The surface this nanobody covers is a patch on a BrnT family toxin from a Candidatus Aminicenantes bacterium, made up of the C-terminal helix, neighbouring strands and an acidic loop. All structures and outcomes here are computed; none has been measured.

Target sequence: MKKVRFEWNKRKDLANFRNHGVAFDEAKTVFYDENAIEFYDEDHSLKEVRFLMIGLSSKLRILLVSYTVMEGKDEDIIRIISCRKATKNEQKIYFERLI

Starting nanobody: QVQLVESGGGLVQAGGSLRLSCAASGYTFDNARVGWFRQAPGKEREGVAAMKVREGIPLYADSVKGRFTISRDKGKNTVYLQMDSLKPEDTATYYCAARLFYENGSTEKHWGQGTQVTVSS

Predicted structure:
């Protein structure tokens, strides 16, 4: 059974909090939302595979999280690149999927 | 047969309050996800609030956080939307919707008929 762990750049975490009001510690809680929606980010996946996730955080708000996944033999590593509150359209998608 | 019936809509002045009710028949709310949606004329339907009924976990759209509260009365098989500090922008038809989960793994989605909420300035 593979383990999953999270990592991120501390400077990017601080900048993301300043710019978007979301800490990466909160963003990682979206990955525990069983109703989260994952998307492959084709436009940004030129040199590394990049994904987007829309989901509910521990602070009960809908976030968009940008991340990559590094697969290993014993574990997968999720690297959080950025996060923000979901837009109105993204919230609409999440609400419609939830019900 | 499962039916969802909304009530509690009406006309109210800005700053006022209303409480919407969604009463279910034909299914006891337990393992269900219940949501309130709204649609104003000429606009797309949008989610307002939702709840995982068993866990009691609420979700709110940003535009209503701090003003609306979703809740459940277990004894009355009813989900509520308390709407406070109402604004003209909240004017819409409000719909109750539910995703029902059954032990055999099947699910059903149901919508109510809607109730009109009009907020005057």

Numbering runs sequentially along each chain rather than following an antibody scheme. Every replacement is made in the binder and judged against the working design, initially the starting nanobody.

## R33G and V34F

In CDR1, R33 hydrogen-bonds to target N35 and the backbone of target L98, and packs against that leucine. V34 grazes target I99. Would a design with R33G and V34F be worth ordering?

Probably not: predicted binding drops sharply, and no reliable pose emerges. Glycine gives up the arginine's side-chain contacts while phenylalanine adds bulk next door, so either could be responsible.

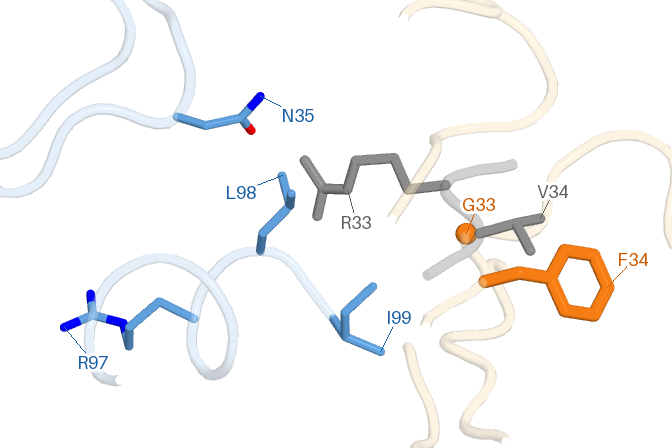
R33G and V34F near target N35, R97, L98 and I99, with old side chains gray, new ones orange and target residues blue. These views use one predicted model apiece and draw its polar contacts as dashes; the discussion ignores those that don't recur across predictions.

## R33K, K52I, E55K and R99K

R33 holds target N35 and L98. In CDR2, K52 forms a salt bridge with target E34, while E55 has no steady partner. In CDR3, R99 packs against target I99 and hydrogen-bonds to its backbone. Is binding lost with R33K, K52I, E55K and R99K?

No, it is predicted to be preserved. Both lysines replacing arginine keep their packing but lose the backbone hydrogen bonds, and binder E46 loses its bridge to target K88. I52 only brushes target N35, but K55 takes over the bridge to target E34, which may compensate. The working design stays.

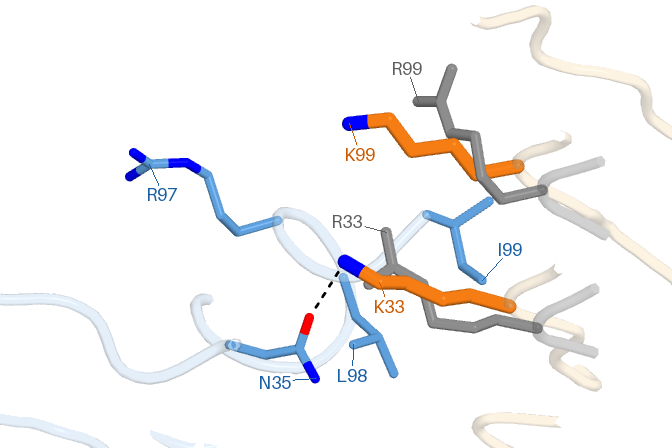
R33K and R99K beside target N35, R97, L98 and I99.

## I57T and A97L

I57 in CDR2 lightly touches target L56 and L60, and A97 at the base of CDR3 grazes target I99. True or false: with I57T and A97L, the binder no longer binds as well?

True, predicted binding is weaker, with no dependable pose. Threonine brings polarity near two leucines, and leucine may be too large for the alanine's space.

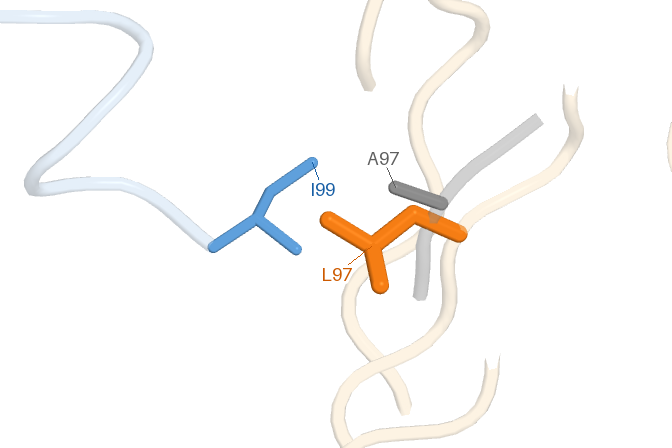
A97L beside target I99.

## R33N, A50M, L59R and K109P

R33 contacts target N35 and L98, and CDR3's K109 lies against target I99. In CDR2, A50 rests on target F95, and L59 nestles among target L56, I62, Y94 and F95. Do R33N, A50M, L59R and K109P undermine the working design?

Yes, severely, in the prediction, which finds no convincing pose. A charged arginine in that hydrophobic cluster is a likely culprit, though the other replacements may share the blame.

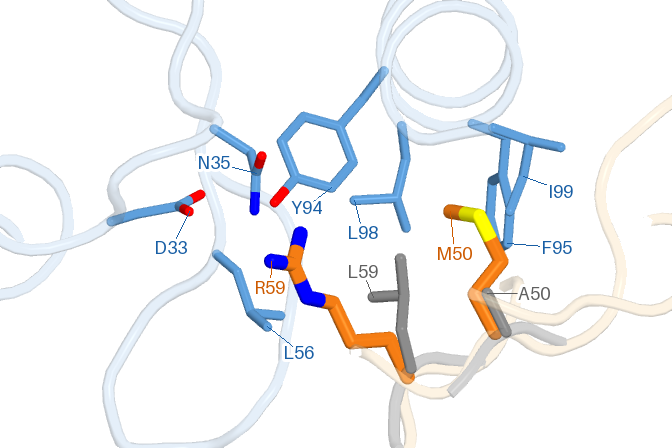
L59R and A50M laid onto the earlier design's pose, near target L56, Y94, F95 and L98.

## R33Y and K52I

R33 reaches target N35 and L98, and K52 pairs with target E34. Would R33Y with K52I make a stronger or a weaker candidate?

Much weaker, it seems: the model cannot place it with confidence. K52I was tolerated earlier, when K55 supplied another positive charge. Here nothing does, and the tyrosine ring may also fit poorly.

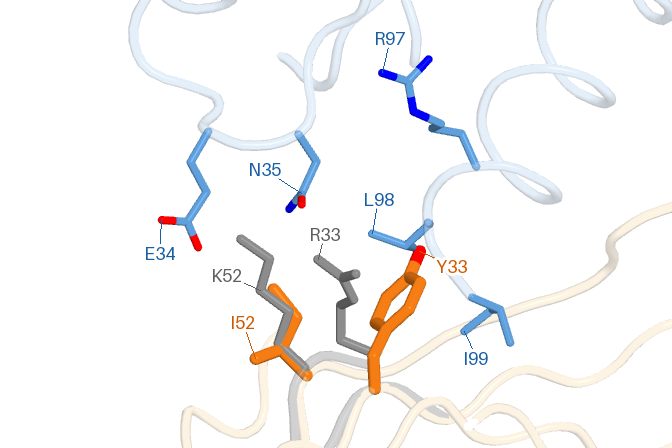
R33Y and K52I laid onto the earlier design's pose, near target E34, N35 and L98.

## L59Y and A97Y

L59 sits among target L56, I62, Y94 and F95, and A97 just reaches target I99. If we ordered L59Y with A97Y, should we expect better or worse binding?

Far worse, by prediction, and without a settled pose. Aromatic rings can suit hydrophobic surfaces, but one or both of these sites probably lacks room for tyrosine.

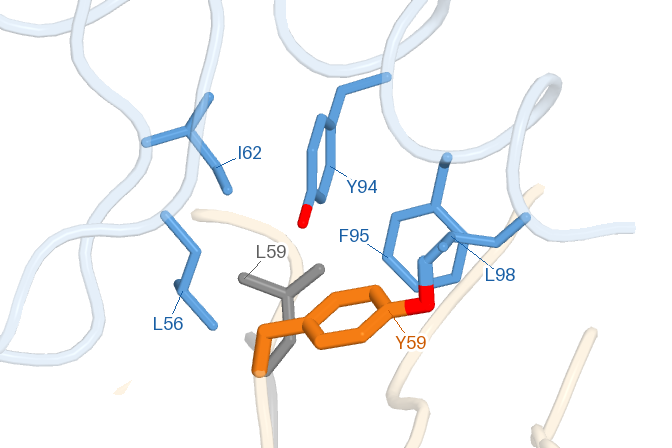
L59Y among target L56, I62, Y94, F95 and L98.

## G35E, A98V, R99K and K109W

The binder's G35 and A98 skim target I99. Its R99 and K109 pack against that residue, R99 also bonding to the backbone. Is binding lost with G35E, A98V, R99K and K109W?

Yes, predicted binding falls steeply and the pose becomes uncertain. R99K was tolerated before, so suspicion falls on the others, which all add bulk around target I99. Glutamate could also be repelled by that final residue's terminal carboxylate.

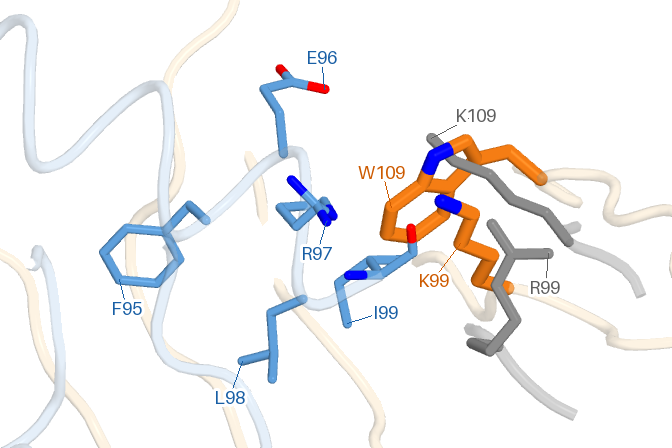
R99K and K109W laid onto the earlier design's pose, near target F95, E96, R97, L98 and I99.

## E55R, P58M, L59I and K109R

E55 has no steady contact, P58 leans on target L60, L59 occupies the hydrophobic cluster, and K109 meets target I99. True or false: E55R, P58M, L59I and K109R leave the binder binding less well?

False; predicted binding is far better, and all four are carried into the new working design. I59 and R109 keep their predecessors' partners, M58 only grazes target L60, and R55 has no steady partner. Binder K52 now engages target D33 and N35, and binder E46 packs against target K92, although binder R33 and K65 lose hydrogen bonds to target N35 and L60, respectively.

Removing a negative charge near the acidic loop may help, as may a better fit from isoleucine, but no single replacement can be credited.

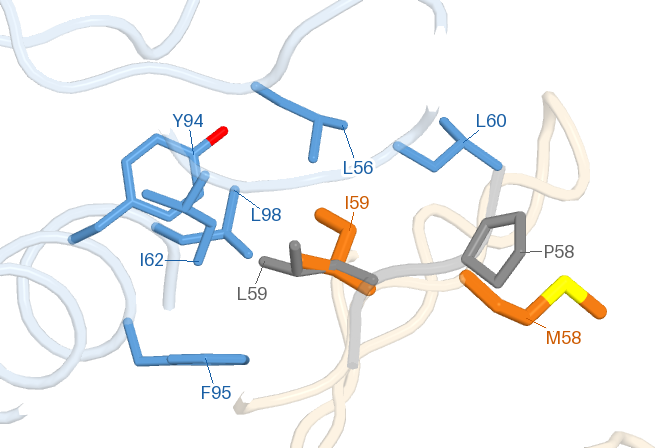
L59I and P58M near target L56, L60, I62, Y94, F95 and L98.

## V34L and R109T

V34 brushes target I99, and R109 packs against it. Do V34L and R109T undercut what the working design does well?

Yes, predicted binding suffers badly. Yet both new residues touch target I99 much as before, and binder K52 even gains a bridge to target E34. The contacts do not explain the loss.

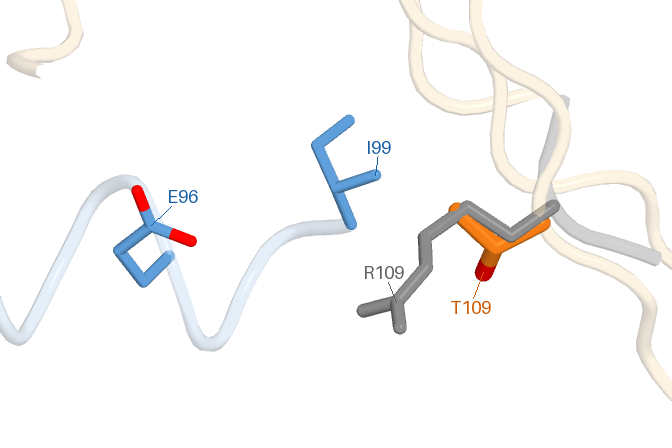
R109T beside target E96 and I99.

## R33K, M58K, A97P and R109I

R33 packs against target L98 and bonds to its backbone, while M58 grazes target L60. A97 touches target I99 lightly, R109 more fully. Do R33K, M58K, A97P and R109I give a stronger or a weaker candidate?

A much weaker one, the model suggests. P97 packs against target I99, but K33, K58 and I109 make only glancing contacts. The binder's framework also loses R45's bridge to target E96 and E46's packing on target K92. The grip on the helix appears to loosen, perhaps partly because proline disturbs the base of CDR3.

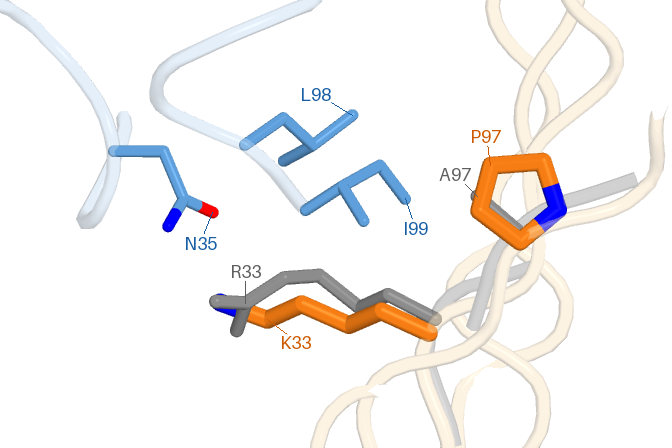
R33K and A97P near target N35, L98 and I99.

## R33H, K52I, I59L and N104D

R33 holds target L98, K52 engages target D33 and N35, and I59 fills the hydrophobic cluster. N104 in CDR3 has no steady partner. Is a design with R33H, K52I, I59L and N104D a better one to order?

Predicted binding is about the same, so the working design stays. H33 keeps the arginine's contacts, L59 keeps the cluster, and D104 remains unengaged. Both I52 and L59 now pack against target L98, which may offset the lost polar bonds and reduced framework packing on target Q91 and K92.

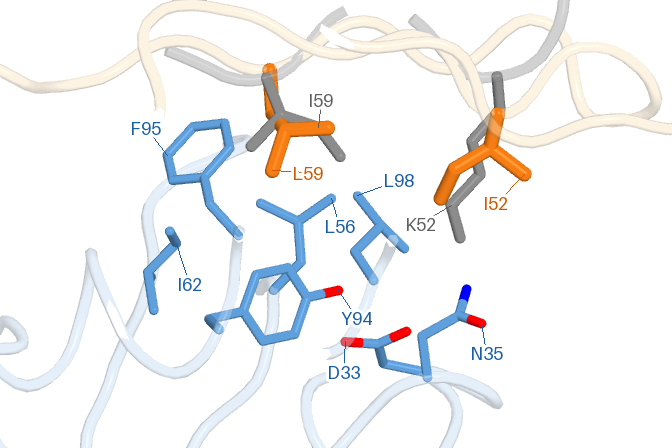
I59L and K52I near target D33, N35, L56, I62, Y94, F95 and L98.

## I59L and A98L

I59 contacts target L56, I62, Y94 and F95, while A98 barely reaches target I99. Is binding lost with I59L and A98L?

Yes, the predicted decline is large. L59 slips off target L56, and the new leucine at 98 still only grazes target I99. Binder K52 switches from target D33 to E34, and framework packing on the helix thins, despite small gains elsewhere. Since leucine at 59 has been tolerated, A98L is the likelier cause, perhaps by shifting CDR3.

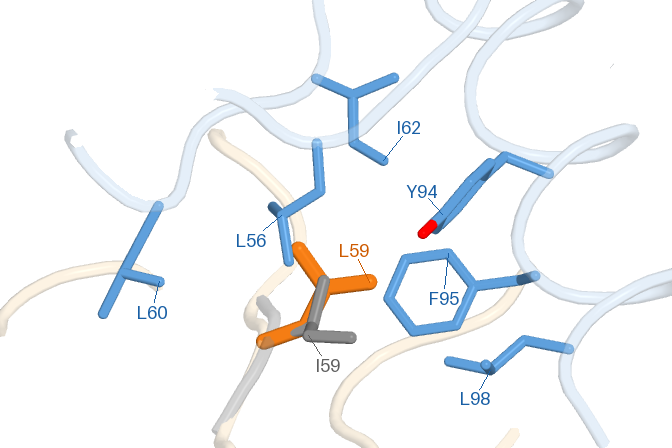
I59L among target L56, L60, I62, Y94, F95 and L98.

## V34A, A50Q, K52N and I57M

V34 skims target I99, and I57 skims target L56 and L60. A50 rests on target F95, and K52 bonds to target D33 and N35. True or false: V34A, A50Q, K52N and I57M weaken binding?

True; predicted binding is far poorer, with no trustworthy pose. Glutamine puts a larger, polar group against target F95, and asparagine cannot form a salt bridge, but the effects cannot be separated.

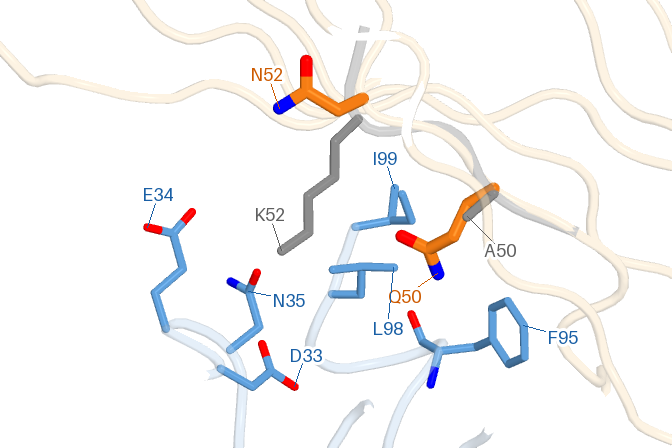
A50Q and K52N laid onto the earlier design's pose, near target D33, E34, N35 and F95.

## K52R and A97H

K52 pairs with target D33 and N35, and A97 lies at the edge of target I99. Do K52R and A97H undermine the working design?

Yes, heavily: the prediction yields no secure pose. Arginine keeps the charge, so histidine is the more natural suspect, especially as every design enlarging A97 has fared worse.

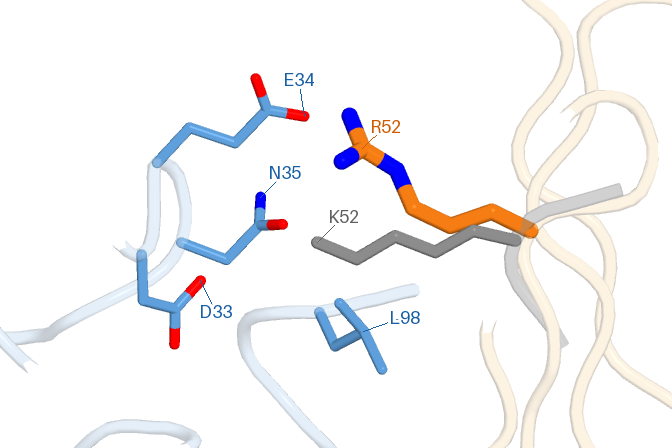
K52R laid onto the earlier design's pose, near target D33, E34, N35 and L98.

## A50V, I59V, A98V and R109K

A50 touches target F95, and I59 spans target L56, I62, Y94 and F95. A98 brushes target I99, where R109 packs. Would A50V, I59V, A98V and R109K strengthen or weaken the candidate?

They are predicted to weaken it. V50 extends to target L98 and I99, while V98 and K109 keep the old contacts. V59 gains target L98 but loses Y94, suggesting that valine underfills the cluster. Extra contacts need not mean a better fit.

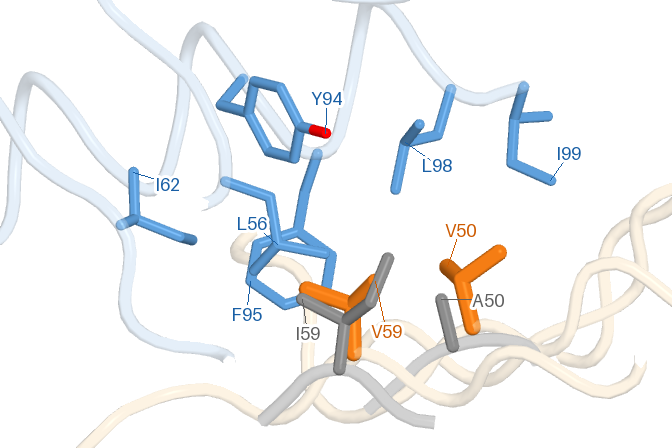
I59V and A50V near target L56, I62, Y94, F95, L98 and I99.

## R33I and R55K

R33 packs against target L98 and bonds to its backbone, while R55 has no steady partner. Would a design with R33I and R55K be a better or worse one to order?

Better; predicted binding improves, and both replacements are carried forward. I33 gives up the hydrogen bond but keeps the packing, K55 bridges to target E34, and binder A97 and W111 now pack against target I99. Hydrophobic contact appears sufficient at 33, though the new salt bridge could equally explain the gain.

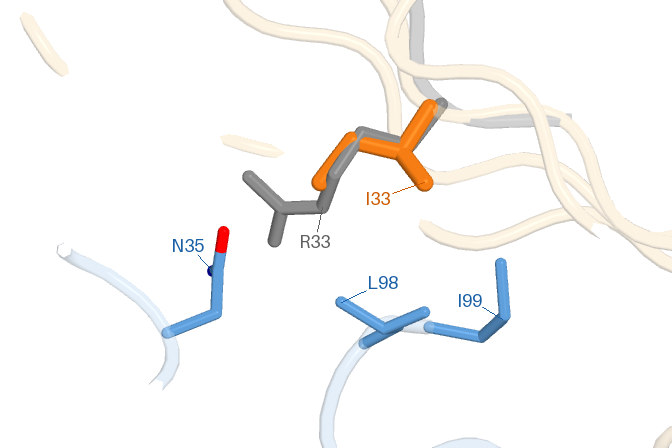
R33I beside target N35, L98 and I99.

## What this target wants

The best design carries R33I, E55K, P58M, L59I and K109R. It has a confidently modelled interface and is predicted to bind far better than the starting nanobody.

Final sequence: QVQLVESGGGLVQAGGSLRLSCAASGYTFDNAIVGWFRQAPGKEREGVAAMKVRKGIMIYADSVKGRFTISRDKGKNTVYLQMDSLKPEDTATYYCAARLFYENGSTERHWGQGTQVTVSS

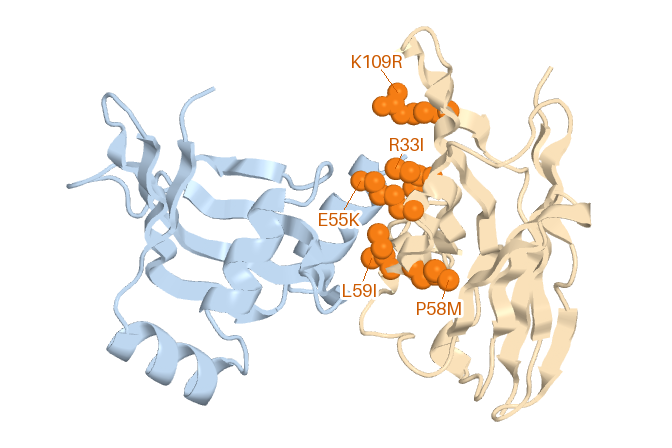
The final complex, with the target pale blue, the binder pale orange and side chains that differ from the start as orange spheres.

The predictions favor a hydrophobic center. Binder position 59 suits isoleucine or leucine against target L56, I62, Y94 and F95. Binder F37, A50 and A61 also cover target F95, while position 33 packs against target L98, with isoleucine in the best design. Target I99 is enclosed by binder F37, A97, R99, R109 and W111.

Around that center, they favor complementary charges. Binder lysines at 52 and 55 face target D33, E34 and N35. In the framework, binder E44, R45, E46 and D62 pair with target K92, E96, K88 and K85, respectively, though these binder residues were never varied.

The predictions argue against enlarging binder A50, A97 or A98, replacing V34, or putting a charged or aromatic residue at 59. Each of these was tried only alongside other replacements, so they are cautions drawn from a pattern rather than isolated effects.